The starting design is a 119-residue nanobody directed at a RAMA domain-containing protein from Streptosporangiaceae.

Target: MRTIEIDEEVYSFLQAQAKAWIEEPNDVLRRLLLTEPTHRDEGALLPLIKAGLLQPAERLMWKRPRLGRVHYATVLPDGRLQLANGEAFTKPSPACKALSKQETDGWSAWHRLPDNTSLKDLRAEARRRGVAI

Starting design: QVQLQESGGGLVQPGGSLRLSCAASGFTFSISMDYWVRQAPEKGLEWVSTIYSNSGRTYYKDSVKGRFTVSRDNAKNTLYLQMNSLKPEDAAQYYCARYDSNRSGRSYRGQGTQVTVSS

The predicted pose of the binder on its target:
């Protein structure tokens, strides 16, 4: 068994993930790092990646001009969206809700850069190419 | 810091096979997704295949499914792409890449290796 030093933020994260009175820190690490994600971890953007309309690691932008805010997300290789805080979402709309606390159509909100094409428009292009969405 | 180095490209006839390798160096405790992309002249980057670092689950572009196999050798810290039944449209510069899905969300890509398919 090896020992590592971790900071309080990392330790608090492990405590929050642990099943109380059941899991030690190493059990949490094994579950998070060594286990397979479920099929539900596959993201809604994967068909767009398959169609060549998005790329893994590509940056998406959601601009909120009335609030003077801009949000970024990253397209994951499995089709999820990842926010700057590391949280990943299988669908675009929940990612917007996590940022704004309001229901927002993520397909209209998130845009591919640099051409500023919405996910909604990319989905329409995929449908024109005959890709099953 | 993670560094990725591809090798195994070359010239092959249609229907032939190549195995690309991607040597990773560095040390990570994060969950990552490793993937291959390719770029032909006058074309954009095209995603080819993804593998999860922990589960080994794989995803493929439809046009390569059944012909290409992505894999990892954890003892050698190496990612592979076995390419069988190669076609002229598979000719490209192939890059391996890694996305760390931890809080920092880092993306790494190698320098690429050229695959040429000639009749």
């Amino acid at each position: 068994m090896r020992t590592i030093e971790i900071d309080e933020e990392v330790y608090s994260f492990l405590q929050a993930q642990a099943k109380a009175w059941i899991e030690e820190p190493n059990d949490v690490l094994r579950r998070l790092l060594l286990t397979e994600p479920t099929h539900r971890d596959e993201g809604a953007l994967l068909p767009l990646i398959k169609a060549g309309l998005l790329q893994p690691a590509e940056r998406l932008m959601w601009k909120r001009p009335r609030l003077g805010r801009v949000h970024y997300a990253t397209v994951l290789p499995d089709g999820r969206l990842q926010l700057a805080n590391g949280e990943a979402f299988t669908k675009p709309s929940p990612a917007c809700k996590a940022l704004s606390k309001q229901e927002t159509d993520g397909w209209s909100a998130w845009h591919r850069l640099p051409d500023n094409t919405s996910l909604k428009d990319l989905r329409a292009e995929a449908r024109r190419r005959g890709v099953a969405i | 810091q993670v560094q990725l180095q591809e090798s195994g490209g070359g010239l092959v006839q249609p229907g032939g096979s190549l195995r690309l390798s991607c040597a990773a160096s560095g040390f990570t405790f994060s969950i990552s997704m490793d993937y291959w992309v390719r770029q032909a002249p006058e074309k954009g980057l095209e995603w080819v295949s993804t593998i999860y670092s922990n589960s080994g689950r794989t995803y493929y572009k439809d046009s390569v499914k059944g012909r290409f196999t992505v894999s990892r050798d954890n003892a050698k810290n190496t990612l592979y792409l076995q390419m069988n039944s190669l076609k002229p449209e598979d000719a490209a510069q192939y890059y391996c890449a890694r996305y760390d899905s931890n809080r920092s969300g880092r993306s790494y890509r190698g320098q690429g290796t050229q695959v040429t398919v000639s009749s």

Residues are numbered sequentially along each chain, not by an antibody scheme. Every structure and every change in binding here is predicted, not measured.

The binder gathers around the target's P77, touching it with M33 and Y35 of CDR1, T50 of CDR2 and Y99 of CDR3. Its framework contributes too: W47 rests against the target's I49, K50 and P56, and the backbone of L45 hydrogen-bonds to the target's Q55. Other CDR1 and CDR2 residues follow the target's stretch from L33 to P37. Each mutant is built on the best design so far, called the working design.

The first mutant is S55Y+Y99F. In CDR2, S55 touches the target's E36, while Y99 lies against the target's T74, L76, P77 and Q82 and hydrogen-bonds to Q82. With both changes installed, the binder is predicted to prove about equivalent, so neither is kept. Y55 still touches E36, and F99 loses only Q82. The ring may matter more than the hydroxyl at 99, though paired changes can mask each other.

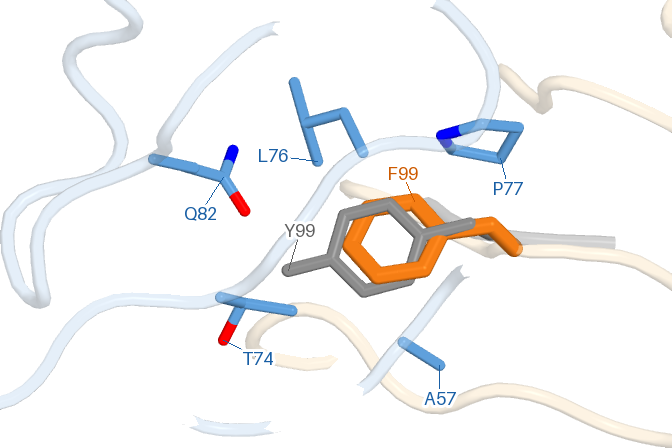
Y99F beside the target's T74, L76, P77 and Q82, with the old side chain gray, the new one orange and target residues blue. In every panel, a dashed line is a polar contact in that particular model; the text counts only contacts that most of the models share.

Y52L replaces a CDR2 tyrosine that contacts the target's P37 and hydrogen-bonds to its D78. Against the working design, it likely loses heavily on binding, and it is dropped. The mutant cannot be placed reliably on the target. Giving up the ring and its hydrogen bond with nothing in return may be the cause.

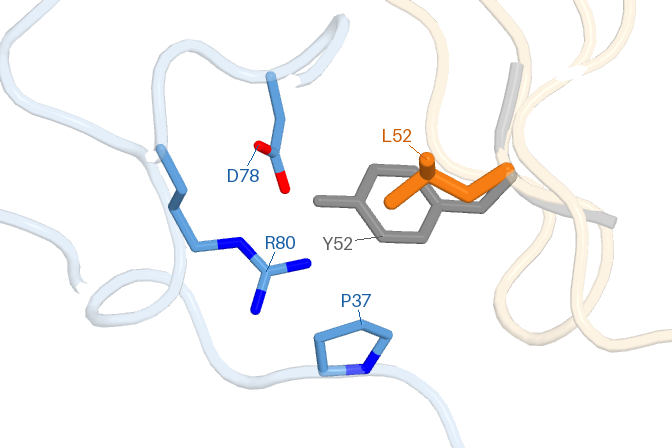
Y52L laid onto the earlier pose, near the target's P37, D78 and R80.

I31N changes a CDR1 isoleucine that leans on the target's L33. Introduced into the working design, it produces a predicted gain in binding and is carried forward. N31 hydrogen-bonds to the backbone of the target's T35. An amide probably suits this spot because it can pair with backbone groups, which a hydrocarbon side chain cannot do.

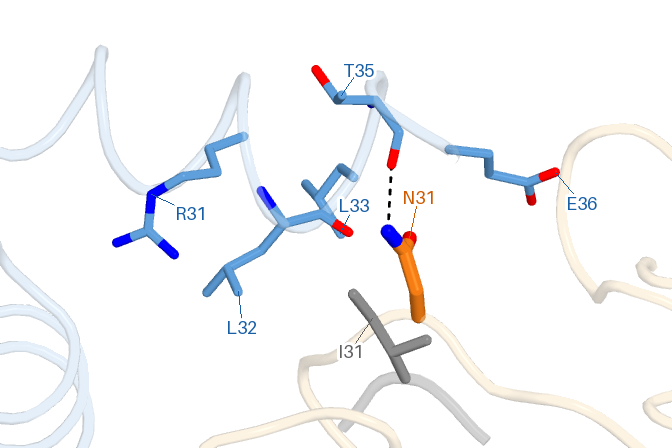
I31N with the target's L33, T35 and E36.

N54R alters a CDR2 asparagine that now hydrogen-bonds to the backbone of the target's L33 and, through its own backbone, to the target's E36. The model expects binding to hold, and N54 stays. R54 keeps the E36 bond and reaches the backbone of the target's L34 instead, while the binder's N31 and S53 gain contacts nearby. The added contacts bring no evident benefit.

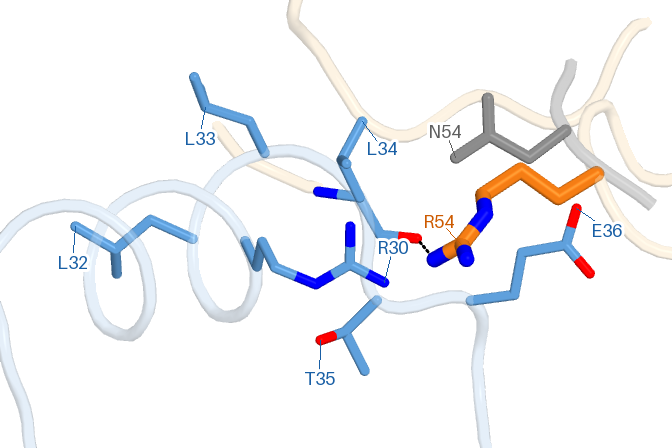
N54R with the target's L33, L34, T35 and E36.

S55N changes a serine that now hydrogen-bonds to the target's E36 through both side chain and backbone. The mutant is computed to be a far worse binder than the working design and is discarded. No dependable arrangement emerges for it. Asparagine may upset the local bonding geometry, but bulk alone is a poor explanation, since tyrosine is tolerated here in the earlier paired mutant.

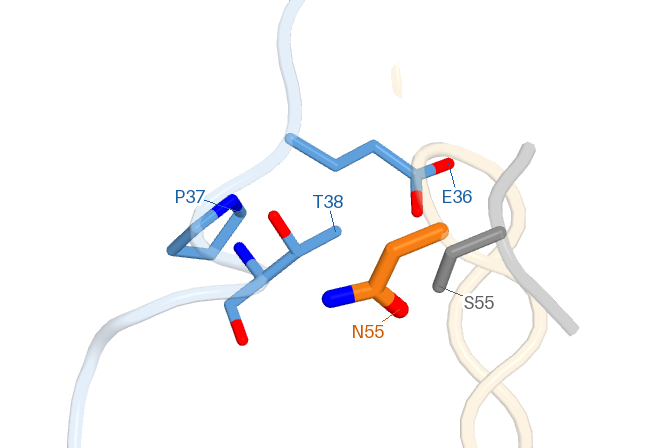
S55N laid onto the earlier pose, near the target's E36, P37 and T38.

R103Y replaces a CDR3 arginine that only grazes the target's G86. With it installed, the binder is expected to prove equivalent, and R103 is retained. Y103 finds no lasting contact, which suggests that this position contributes little to the interface.

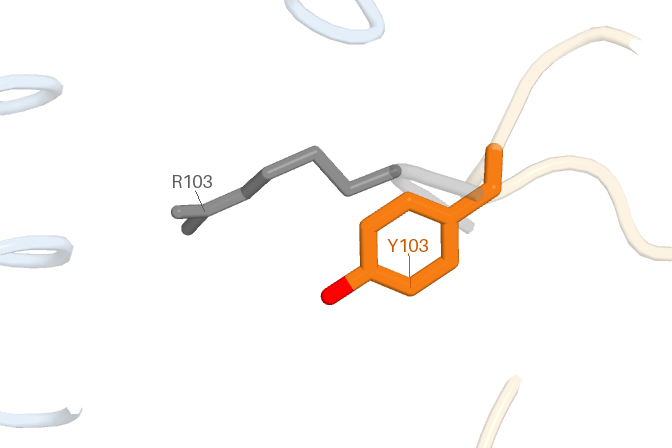
R103Y, with the old binder laid onto the new pose and no target residue close enough to draw.

S53G+S101R changes two serines: S53 in CDR2 brushes the target's E36, and the backbone of S101 in CDR3 hydrogen-bonds to the target's Q82. Against the working design, the pair likely loses on binding by a wide margin and is left behind. Its placement is uncertain. Glycine might loosen CDR2, or arginine might fit poorly near Q82, but the effects cannot be separated.

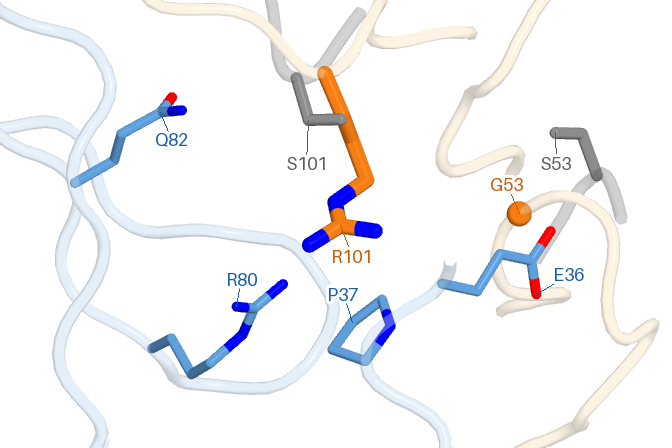
S53G+S101R laid onto the earlier pose, near the target's E36, P37, R80 and Q82.

Y35F removes the hydroxyl from a CDR1 tyrosine that sits against the target's P56 and P77. Introduced into the working design, it produces a large predicted loss in binding, so Y35 stays. The model settles on no convincing complex. The hydroxyl appears to matter, although the tyrosine's contacts do not show why.

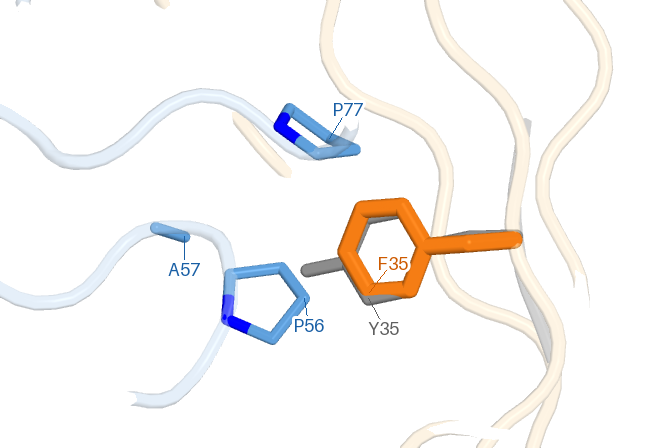
Y35F laid onto the earlier pose, near the target's P56, A57 and P77.

Y35W puts a larger ring in place of the same tyrosine, beside the same target prolines. The model expects binding to fall sharply, and the change is dropped. Again the new contacts cannot be read with confidence. Taken with Y35F, this suggests a site that depends on both the size and the polar tip of tyrosine.

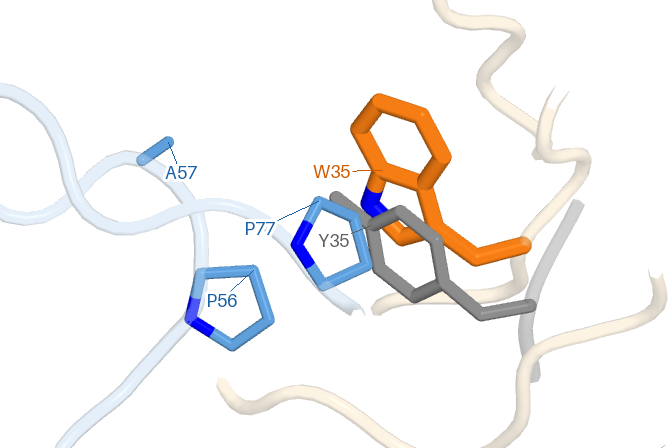
Y35W with the target's P56, A57 and P77.

N54S shortens the asparagine that bonds to the target's L33 backbone and E36. The mutant is predicted to be a worse binder than the working design and is not kept. S54 makes only glancing contact with E36. Serine is probably too short to reach the target backbone, as both asparagine and arginine do.

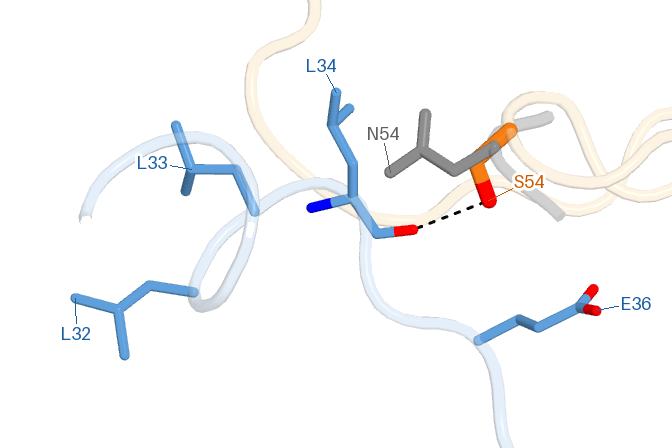
N54S with the target's L33, L34 and E36.

Y52N returns to the tyrosine that now touches the target's E36 and P37 and bonds to its D78. With this change installed, the binder is predicted to prove far inferior, and the working design stands. The mutant has no trustworthy placement. As with leucine, asparagine alone seems unable to make up for the tyrosine's lost contacts.

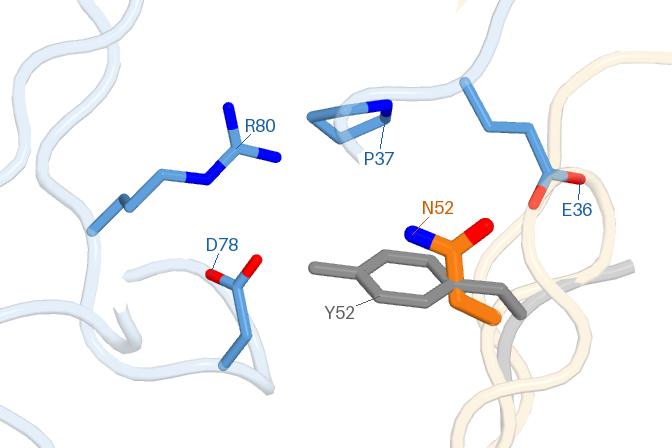
Y52N laid onto the earlier pose, near the target's E36, P37, D78 and R80.

S104P changes a CDR3 serine with no persistent target contact. Against the working design, it likely wins on binding by a wide margin, and it joins I31N. P104 nestles against the target's Q82 and A84. Elsewhere, N54 gains a bond to the target's L34 backbone, and Y52 leaves the target's P37. Proline plausibly adds nonpolar contact while stiffening the loop in a useful shape.

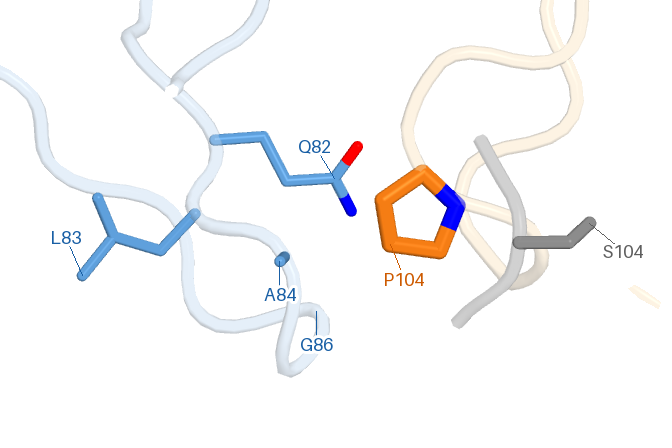
S104P with the target's Q82, L83, A84 and G86.

F29I replaces a CDR1 phenylalanine that just skims the target's L33. Introduced into the working design, it produces no net change in predicted binding and is set aside. I29 has no stable hold on the target, and N54 loses its contacts with the target's L34. Those contacts therefore seem dispensable.

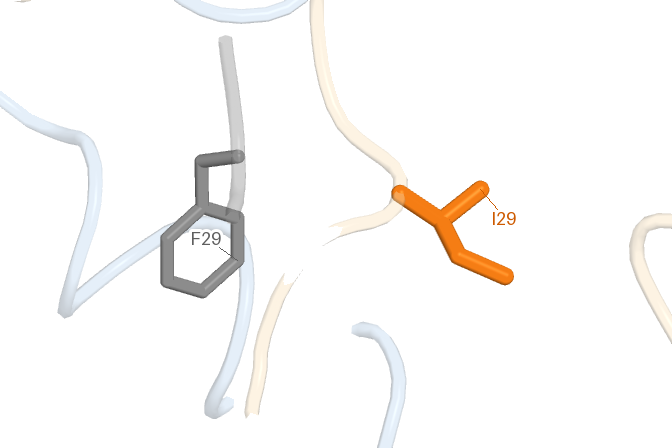
F29I, with the old binder laid onto the new pose and no target residue close enough to draw.

Y52V+S101L changes the tyrosine that touches the target's E36 and bonds to its D78, along with the serine whose backbone bonds to the target's Q82. The model expects binding to rise, and both changes are adopted. V52 scarcely reaches D78, while L101 keeps the backbone bond and adds contact with the target's L76. The binder's R57 gains a salt bridge to the target's D41, although N54 lets go of the target's L34 and S55 loses its side-chain bond to E36.

The new nonpolar contact and salt bridge may outweigh the loss of the tyrosine, which is so costly in Y52L and Y52N. Valine may also simply fit better than those residues. Neither change is tested alone, so neither can take the credit.

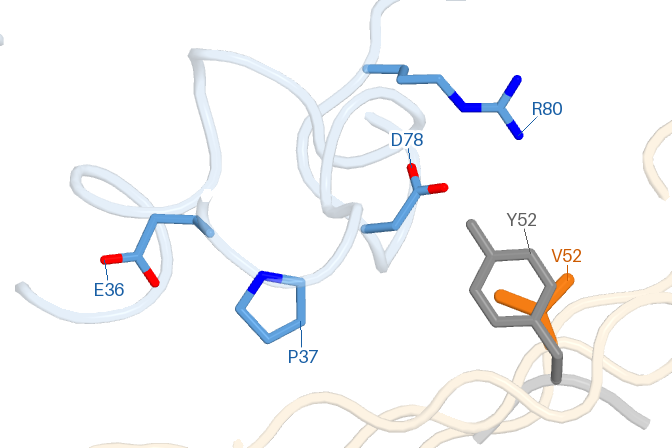
Y52V with the target's E36, P37, D78 and R80.

S107T adds a methyl group to a CDR3 serine in faint contact with the target's A57. The mutant is computed to be about as good a binder as the working design, so S107 remains. T107 does settle against A57, but the contact is apparently too minor to matter.

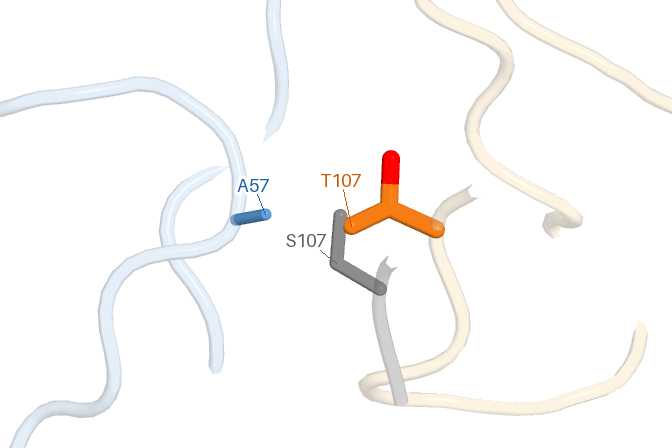
S107T with the target's A57.

The best design overall carries I31N+Y52V+S101L+S104P. It is predicted to bind far better than the start, and its interface is modelled with confidence.

Final design: QVQLQESGGGLVQPGGSLRLSCAASGFTFSNSMDYWVRQAPEKGLEWVSTIVSNSGRTYYKDSVKGRFTVSRDNAKNTLYLQMNSLKPEDAAQYYCARYDLNRPGRSYRGQGTQVTVSS

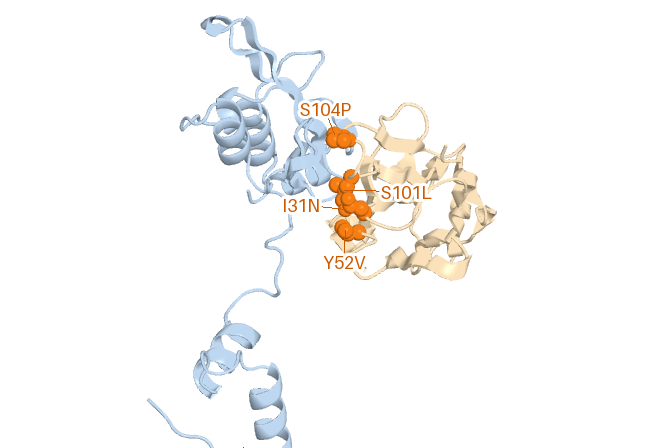
The final complex, with the target pale blue, the binder pale orange and the side chains that differ from the start as orange spheres.

For this target, the predictions favor a binder that covers the target's P56, L76 and P77 with aromatic and nonpolar side chains, supplied here by M33, Y35, W47, Y99 and L101. They favor tyrosine specifically at binder position 35, and proline at 104 against the target's Q82 and A84. Polar links surround this core, including salt bridges from the binder's R57 and D62 to the target's D41 and K50, respectively.

Along the target's L33 to E36, the predictions prefer asparagine over isoleucine at binder position 31, and a side chain with enough reach to bond to the backbone at 54. Valine at 52 is supported only together with leucine at 101. The changes tried at 29, 103 and 107 offer little. The predictions argue against phenylalanine or tryptophan at 35, leucine or asparagine alone at 52, serine at 54, asparagine at 55, and the pair S53G+S101R.